# A nanobody against a YdhG-like protein

The target was a YdhG-like domain-containing protein from Cytophagales.

Target sequence: MSPLEAYFDEKPEPLKGTLVALKQIIMSSDSQIEIAFKYRTAFFCIANKNVCYLSINTKGQLYIGFILGYKLQHPSLAVEGRKQIKVYYVDPNEDINLEELQEILHEVVALY

Starting nanobody, numbered sequentially rather than by an antibody scheme: QVQLQESGGGLVQAGESLRLSCAASGGTDSLNAMGWFRQAPGKEREFVASISWYDGRTYAMDFVKGRFTISRDNSKNTLYLQMNSLKPEDTAVYYCAATEIPGLDRDTVGDAYWGQGTQVTVSS

Predicted complex (target, then binder):
Amino acid sequence: MSPLEAYFDEKPEPLKGTLVALKQIIMSSDSQIEIAFKYRTAFFCIANKNVCYLSINTKGQLYIGFILGYKLQHPSLAVEGRKQIKVYYVDPNEDINLEELQEILHEVVALY
Amino acid sequence: QVQLQESGGGLVQAGESLRLSCAASGGTDSLNAMGWFRQAPGKEREFVASISWYDGRTYAMDFVKGRFTISRDNSKNTLYLQMNSLKPEDTAVYYCAATEIPGLDRDTVGDAYWGQGTQVTVSS
Repeated sequence: MSPLEAYFDEKPEPLKGTLVALKQIIMSSDSQIEIAFKYRTAFFCIANKNVCYLSINTKGQLYIGFILGYKLQHPSLAVEGRKQIKVYYVDPNEDINLEELQEILHEVVALY
Repeated sequence: QVQLQESGGGLVQAGESLRLSCAASGGTDSLNAMGWFRQAPGKEREFVASISWYDGRTYAMDFVKGRFTISRDNSKNTLYLQMNSLKPEDTAVYYCAATEIPGLDRDTVGDAYWGQGTQVTVSS
């Protein structure tokens, strides 16, 4: 089992199902996106440039971190004192707001 | 605003040791990694070593392997670089850096926060 496969497989539900769904949504947003395992988490890349990553903070909150966040204006992205990244929080106990996330991803992939 | 303050540089003889410190303050909740870079006169800044807050893993370049040890004190937001068996080629300004991305290396350093640097001079 690859480290990337293990990353998803080892997570308890409902977190596991949410992470798998996020992976699928991100991968479907642009055919050039490739997934990689870096720094013990999933990174999504276009032409070897990091686009975003999945992470769980020390408070247990799941988020997507967008590397070029400072170039994004979508109102659902949180800054929280950051200089570069903006984050999209996802609650594993709720349905993913697909339309909202797709709006964000559309803006994101246009930067690459 | 994140601020980084290095200390511990100085003039030493080849074979001696130094310990660098970097204190982070001001909005550090957003940081995910910290590390050390160095810049010798007339050269580009180069990555030395880093540690991720998220998983505690360290990453270091081969040229310092076995000689330099990176560590941290999370309760004080302080990063250390223990430099042993120093060589004249280690002479450089050493910079502390911090990033909002889960890892710090030459590929992720773009908009990192930087300290002012501390001079390390190793004479033969």

All structures and binding outcomes here were predicted by computation, and none was measured in an assay.

## The target loop around Arg82

With glycine in place of Glu100 in CDR3, the binder was predicted to underperform the starting design by a wide margin. The glutamate had lain against the target's Arg82, Lys83 and Ile85 and hydrogen-bonded to the backbone of Lys83, Gln84 and Ile85. The variant could not be placed reliably, suggesting that these bonds anchored the starting pose.

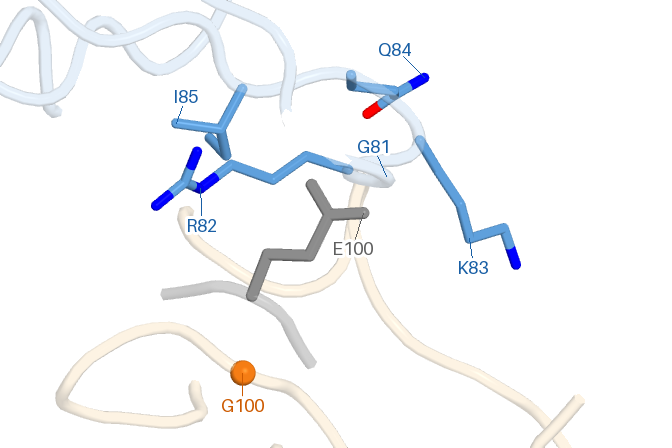
Glycine in place of Glu100 beside target residues Gly81 to Ile85, with the old side chain gray, the new residue orange and the target blue. These views use one predicted model apiece and draw its polar contacts as dashes; the text counts only contacts that most of the models share.

Phenylalanine in place of Ser30, in CDR1, likely intensified engagement with the target. Serine had only grazed the target's Gly81 and Arg82, whereas the ring rested against both. Glycine's exposed backbone and arginine's long side chain can suit a flat aromatic partner. This variant became the incumbent, the best design so far.

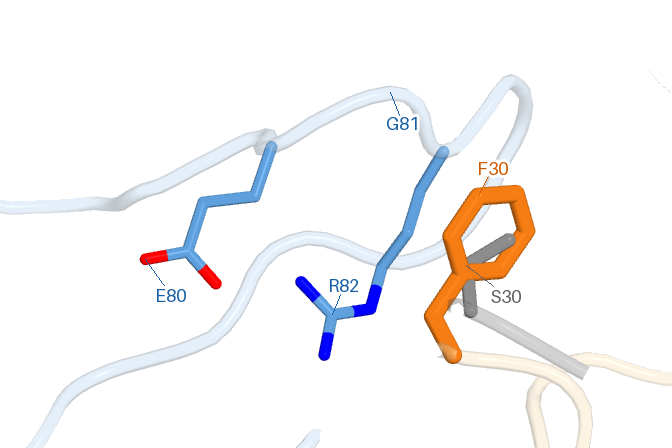
Phenylalanine in place of Ser30, near the target's Glu80, Gly81 and Arg82.

Predicted affinity was about unchanged with serine in place of Phe30 and glutamate in place of Ala112 in CDR3. Position 30 returned to glancing contact, while Glu112 hydrogen-bonded through its backbone to the target's Lys83, which alanine had only brushed. A gain may have offset a loss. The incumbent stayed.

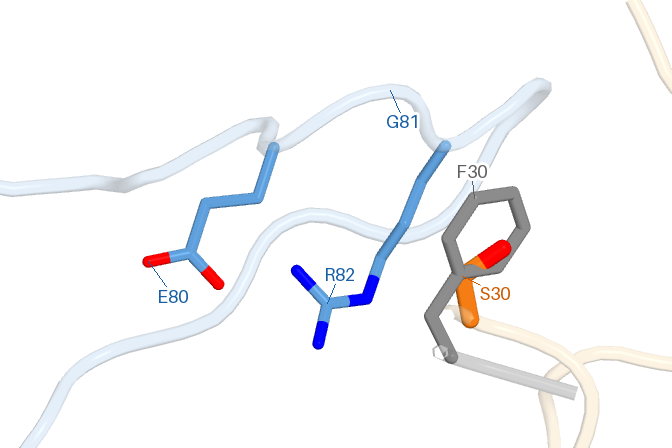
Serine in place of Phe30, near the target's Glu80, Gly81 and Arg82.

## CDR3 between the target's Tyr39 and Ile85

The next trial put phenylalanine in place of Gly103, and computed affinity worsened sharply. This CDR3 glycine had made only faint contact with the target's Tyr39, and the variant found no dependable pose. The loop may have lacked room for a ring or needed glycine's backbone freedom.

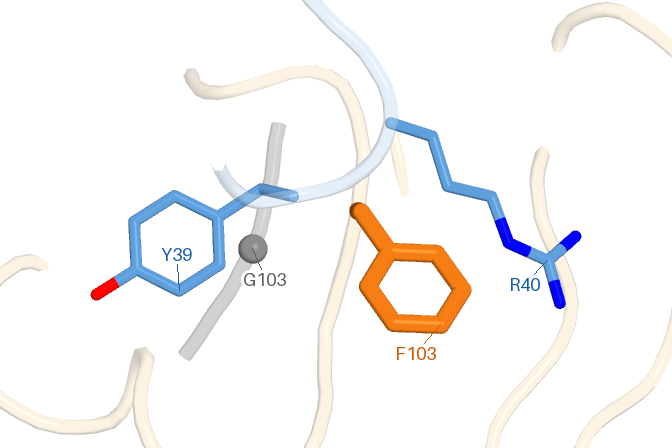
Phenylalanine in place of Gly103, near the target's Tyr39 and Arg40.

By the model's reckoning, tyrosine in place of Glu100 made a weaker binder than the incumbent. Tyrosine lay against the target's Gly81 and Arg82 and bonded to the Gly81 backbone, but the backbone bonds to Lys83 and Ile85 vanished. The binder's Phe30 also lost its contact with Gly81, so the rings may have competed for one patch.

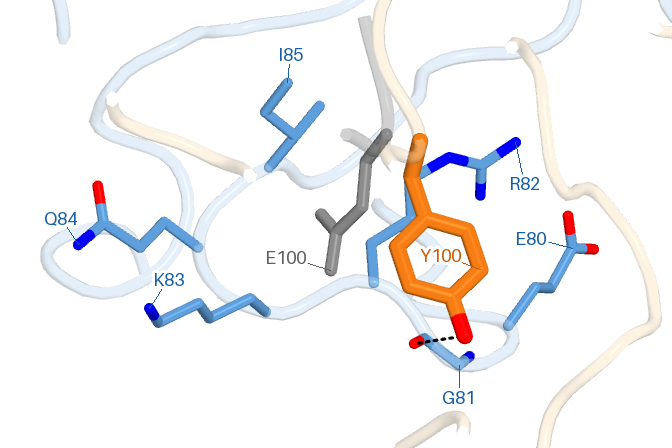
Tyrosine in place of Glu100, beside target residues Glu80 to Ile85.

With alanine in place of Glu100 and tryptophan in place of Gly103, the binder fell far below the incumbent in predicted binding. No credible pose emerged. The pair removed a hydrogen-bonding side chain and added bulk near the target's Tyr39, and either could have been responsible.

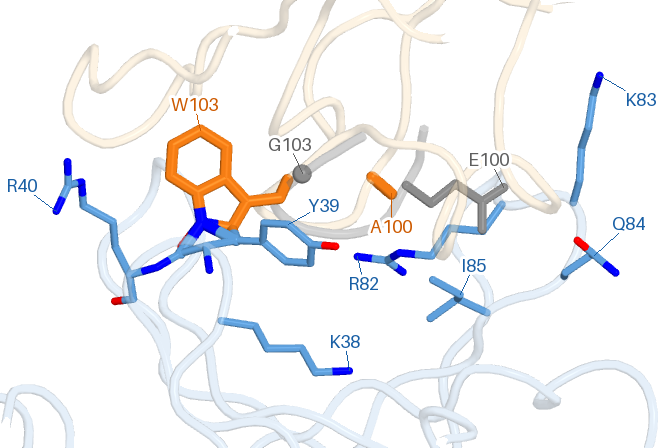
Alanine in place of Glu100 and tryptophan in place of Gly103, with target residues Lys38 to Arg40 and Arg82 to Ile85.

Threonine in place of Glu100 likely weakened engagement. It still touched the target's Arg82 but was apparently too short to reach the backbone of Lys83 and Ile85. New contacts from the binder's Ile101 and Asp111, to the target's Phe43 and Ile85 respectively, did not compensate.

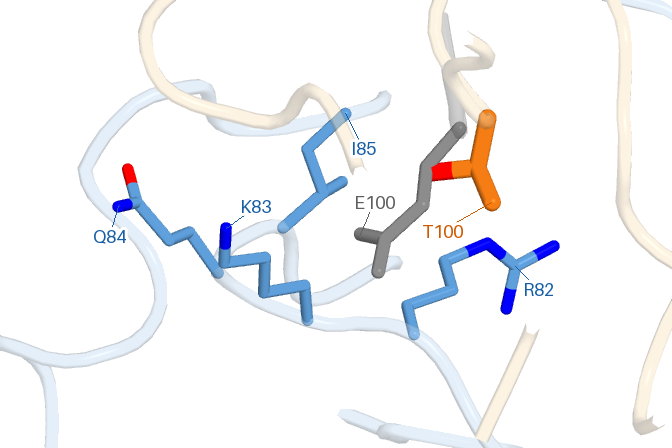
Threonine in place of Glu100, beside target residues Arg82 to Ile85.

## The surroundings of the target's Tyr39

Predicted affinity improved with serine in place of Tyr59, in CDR2. The tyrosine had leaned on the target's Tyr39, and serine made no lasting contact. However, the binder's Thr108 now met Tyr39, its Asn32 hydrogen-bonded to the target's Tyr63, and its Asp111 backbone bonded to the target's Lys83. Removing the ring perhaps let the binder settle more closely. This variant became the incumbent.

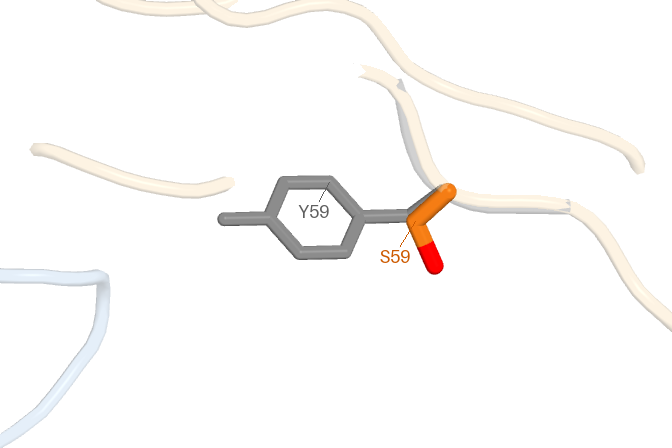
Serine in place of Tyr59, with the old binder laid onto the new pose and no target residue close enough to be drawn.

Methionine in place of Asp105, in CDR3, followed, and computed affinity worsened. Aspartate had both touched and hydrogen-bonded to the target's Tyr39, whose hydroxyl is a natural partner for a carboxylate. Methionine held no steady contact. The binder's Thr108 also left Tyr39 and its Asp111 lost the bond to the target's Lys83, suggesting a wider loosening of CDR3.

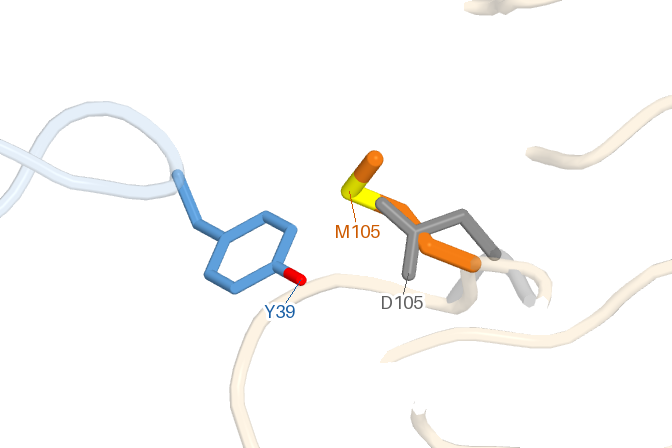
Methionine in place of Asp105, near the target's Tyr39.

The model judged a variant with serine in place of Thr108 and arginine in place of Asp111 about as good as the incumbent. Serine gave up the contact with the target's Tyr39. Arginine stayed against the target's Gln84 but lost the backbone bond to Lys83. Neither lost contact seemed essential in this pose, and the incumbent stayed.

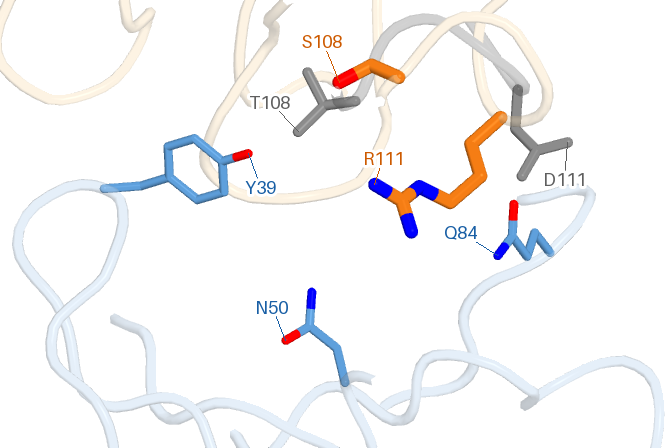
Serine in place of Thr108 and arginine in place of Asp111, with the target's Tyr39, Asn50 and Gln84.

## The target's Lys83 and Gln84

With aspartate in place of Glu100, the binder was predicted to underperform the incumbent. Aspartate kept the charge, still touched the target's Arg82 and Ile85, and bonded through its own backbone to Tyr53. Yet, one carbon shorter, it lost the bonds to the target backbone from Lys83 to Ile85. Charge alone seemed insufficient without reach.

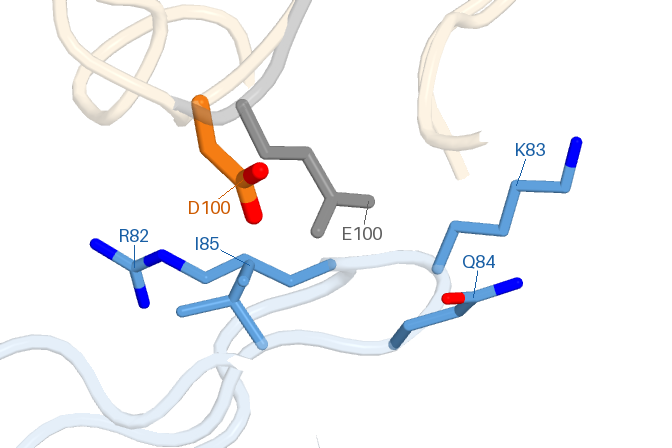
Aspartate in place of Glu100, beside target residues Arg82 to Ile85.

Engagement likely remained steady with glutamate in place of Asp111. Both residues lay against the target's Gln84 and bonded to Lys83 through their own backbone, an interaction that need not depend on side-chain length. The substitution was not retained.

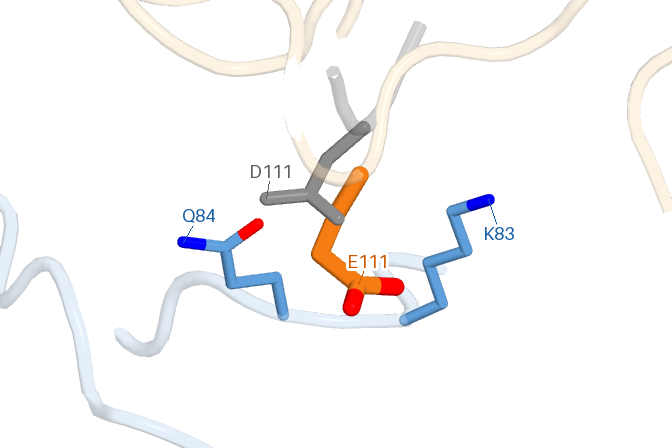
Glutamate in place of Asp111, near the target's Lys83 and Gln84.

Predicted affinity was greatly reduced with glutamine in place of Tyr113, at the end of CDR3. The ring had lain against the target's Lys83, while glutamine found no stable partner. The binder's Glu100 gained a salt bridge to the target's Arg82 but lost its bonds to the Lys83 and Gln84 backbone, and Phe30 slipped off the target's Gly81. The tyrosine probably braced this whole region.

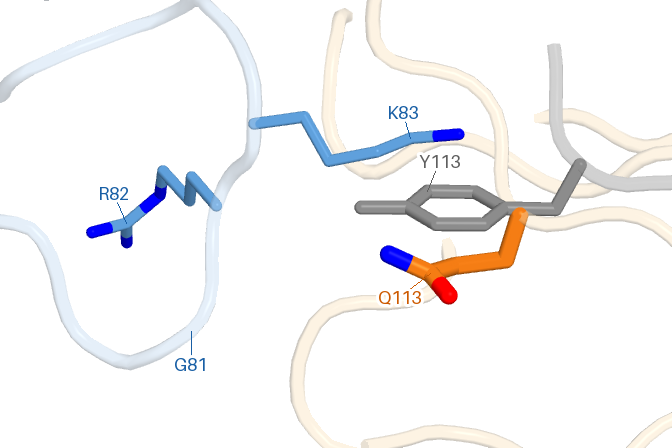
Glutamine in place of Tyr113, near the target's Gly81, Arg82 and Lys83.

## The target's strands and adjoining loops

Tyrosine in place of Pro102, in CDR3, was tried next, and computed affinity worsened severely. Proline had nestled against Thr41, Phe43 and Tyr53 on the target's strands, and the variant had no reliable pose. A compact, rigid ring presumably both fitted this surface and shaped the loop.

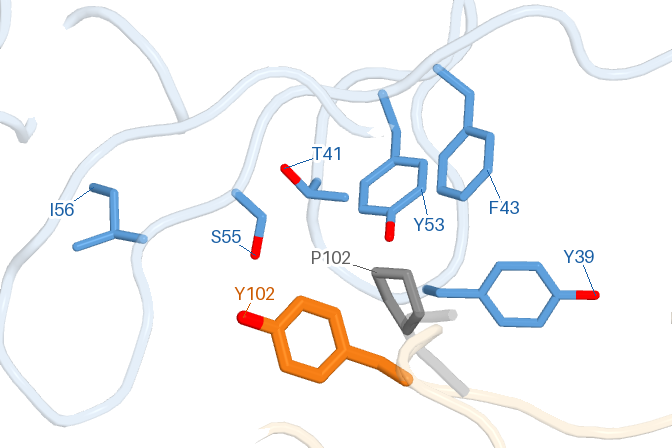
Tyrosine in place of Pro102, with the target's Tyr39, Thr41, Phe43, Tyr53, Ser55 and Ile56.

By the model's reckoning, serine in place of Phe30, this time alone, gave a weaker binder than the incumbent. Serine touched the target's Arg82 but no longer covered Gly81. This supported the ring's value and hinted that Glu112 had compensated for its earlier removal.

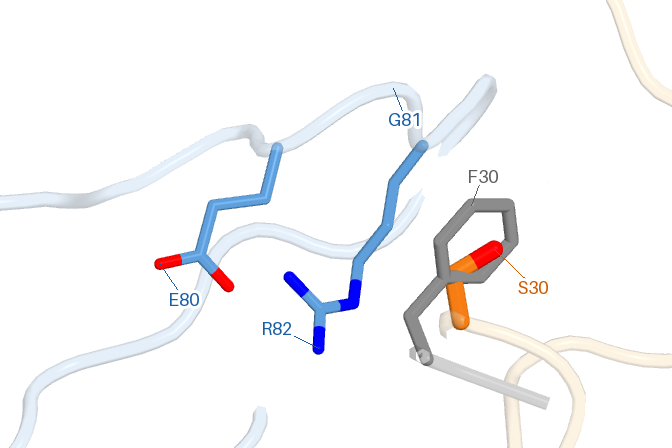
Serine in place of Phe30, near the target's Glu80, Gly81 and Arg82.

With glycine in place of Glu100 and serine in place of Ile101, the binder was predicted to outperform the incumbent. Glutamate's bonds to the target backbone and isoleucine's close contact with the target's Ile85 gave way to faint touches, and the pose shifted. The binder's Pro102 now also met the target's Tyr39, while its Arg106 and Asp107 bonded to the backbone of the target's Asn48 and Asn50, respectively. Its Asp111 took over bonding to the target backbone from Lys83 to Ile85.

Smaller residues may have allowed CDR3 to reseat. Glycine alone had fared badly in the starting design, but serine was never tried alone and other positions had since changed, so neither could take sole credit. Both were kept.

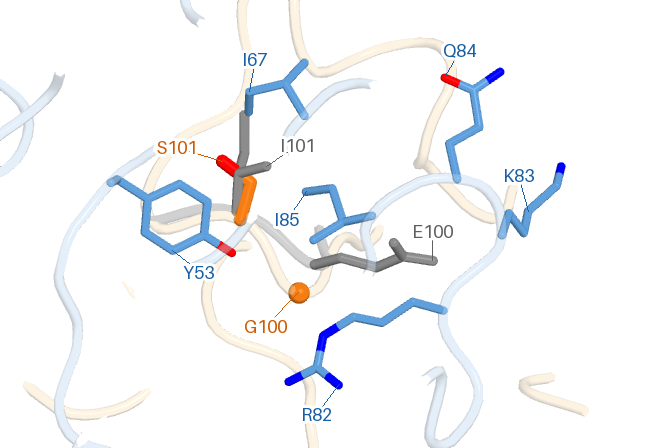
Glycine in place of Glu100 and serine in place of Ile101, with the target's Tyr53, Ile67 and Arg82 to Ile85.

## What the target favored

The best design carried Phe30, Ser59, Gly100 and Ser101. Its interface was modelled with confidence, and it was predicted to bind far better than the start.

Final sequence: QVQLQESGGGLVQAGESLRLSCAASGGTDFLNAMGWFRQAPGKEREFVASISWYDGRTSAMDFVKGRFTISRDNSKNTLYLQMNSLKPEDTAVYYCAATGSPGLDRDTVGDAYWGQGTQVTVSS

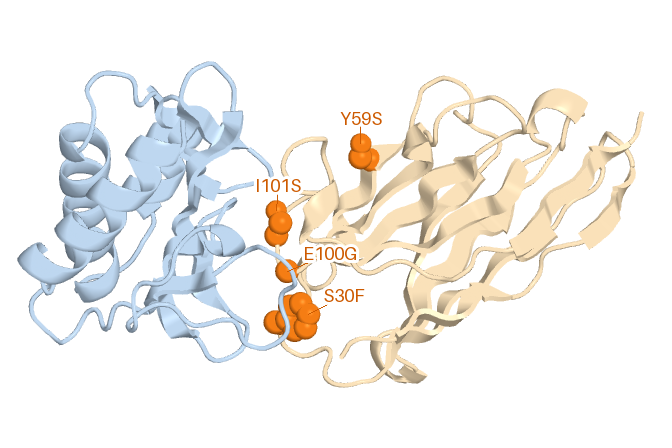
The final complex, with the target pale blue, the binder pale orange and side chains that differ from the start as orange spheres.

The predictions favored aromatic rings at binder positions 30 and 113, against the target's Gly81, Arg82 and Lys83. They also favored proline at 102 against the target's strands, aspartate at 105 beside its Tyr39, and a small residue at 59.

The target backbone from Lys83 to Ile85 appeared to need a hydrogen-bonding partner. Glu100 served in the earlier pose and Asp111 in the final one, so the earlier tolerance at 111 might no longer hold. The final model also relied on polar contacts from the binder's Arg106 and Asp107 and a salt bridge from its Asp55 to the target's Arg40, none tested by substitution.

The predictions argued against bulky rings at 102 or 103, methionine at 105, glutamine at 113, and replacing Glu100 alone. Giving up that glutamate was favored only when position 101 shrank too and the backbone bonds were supplied from elsewhere.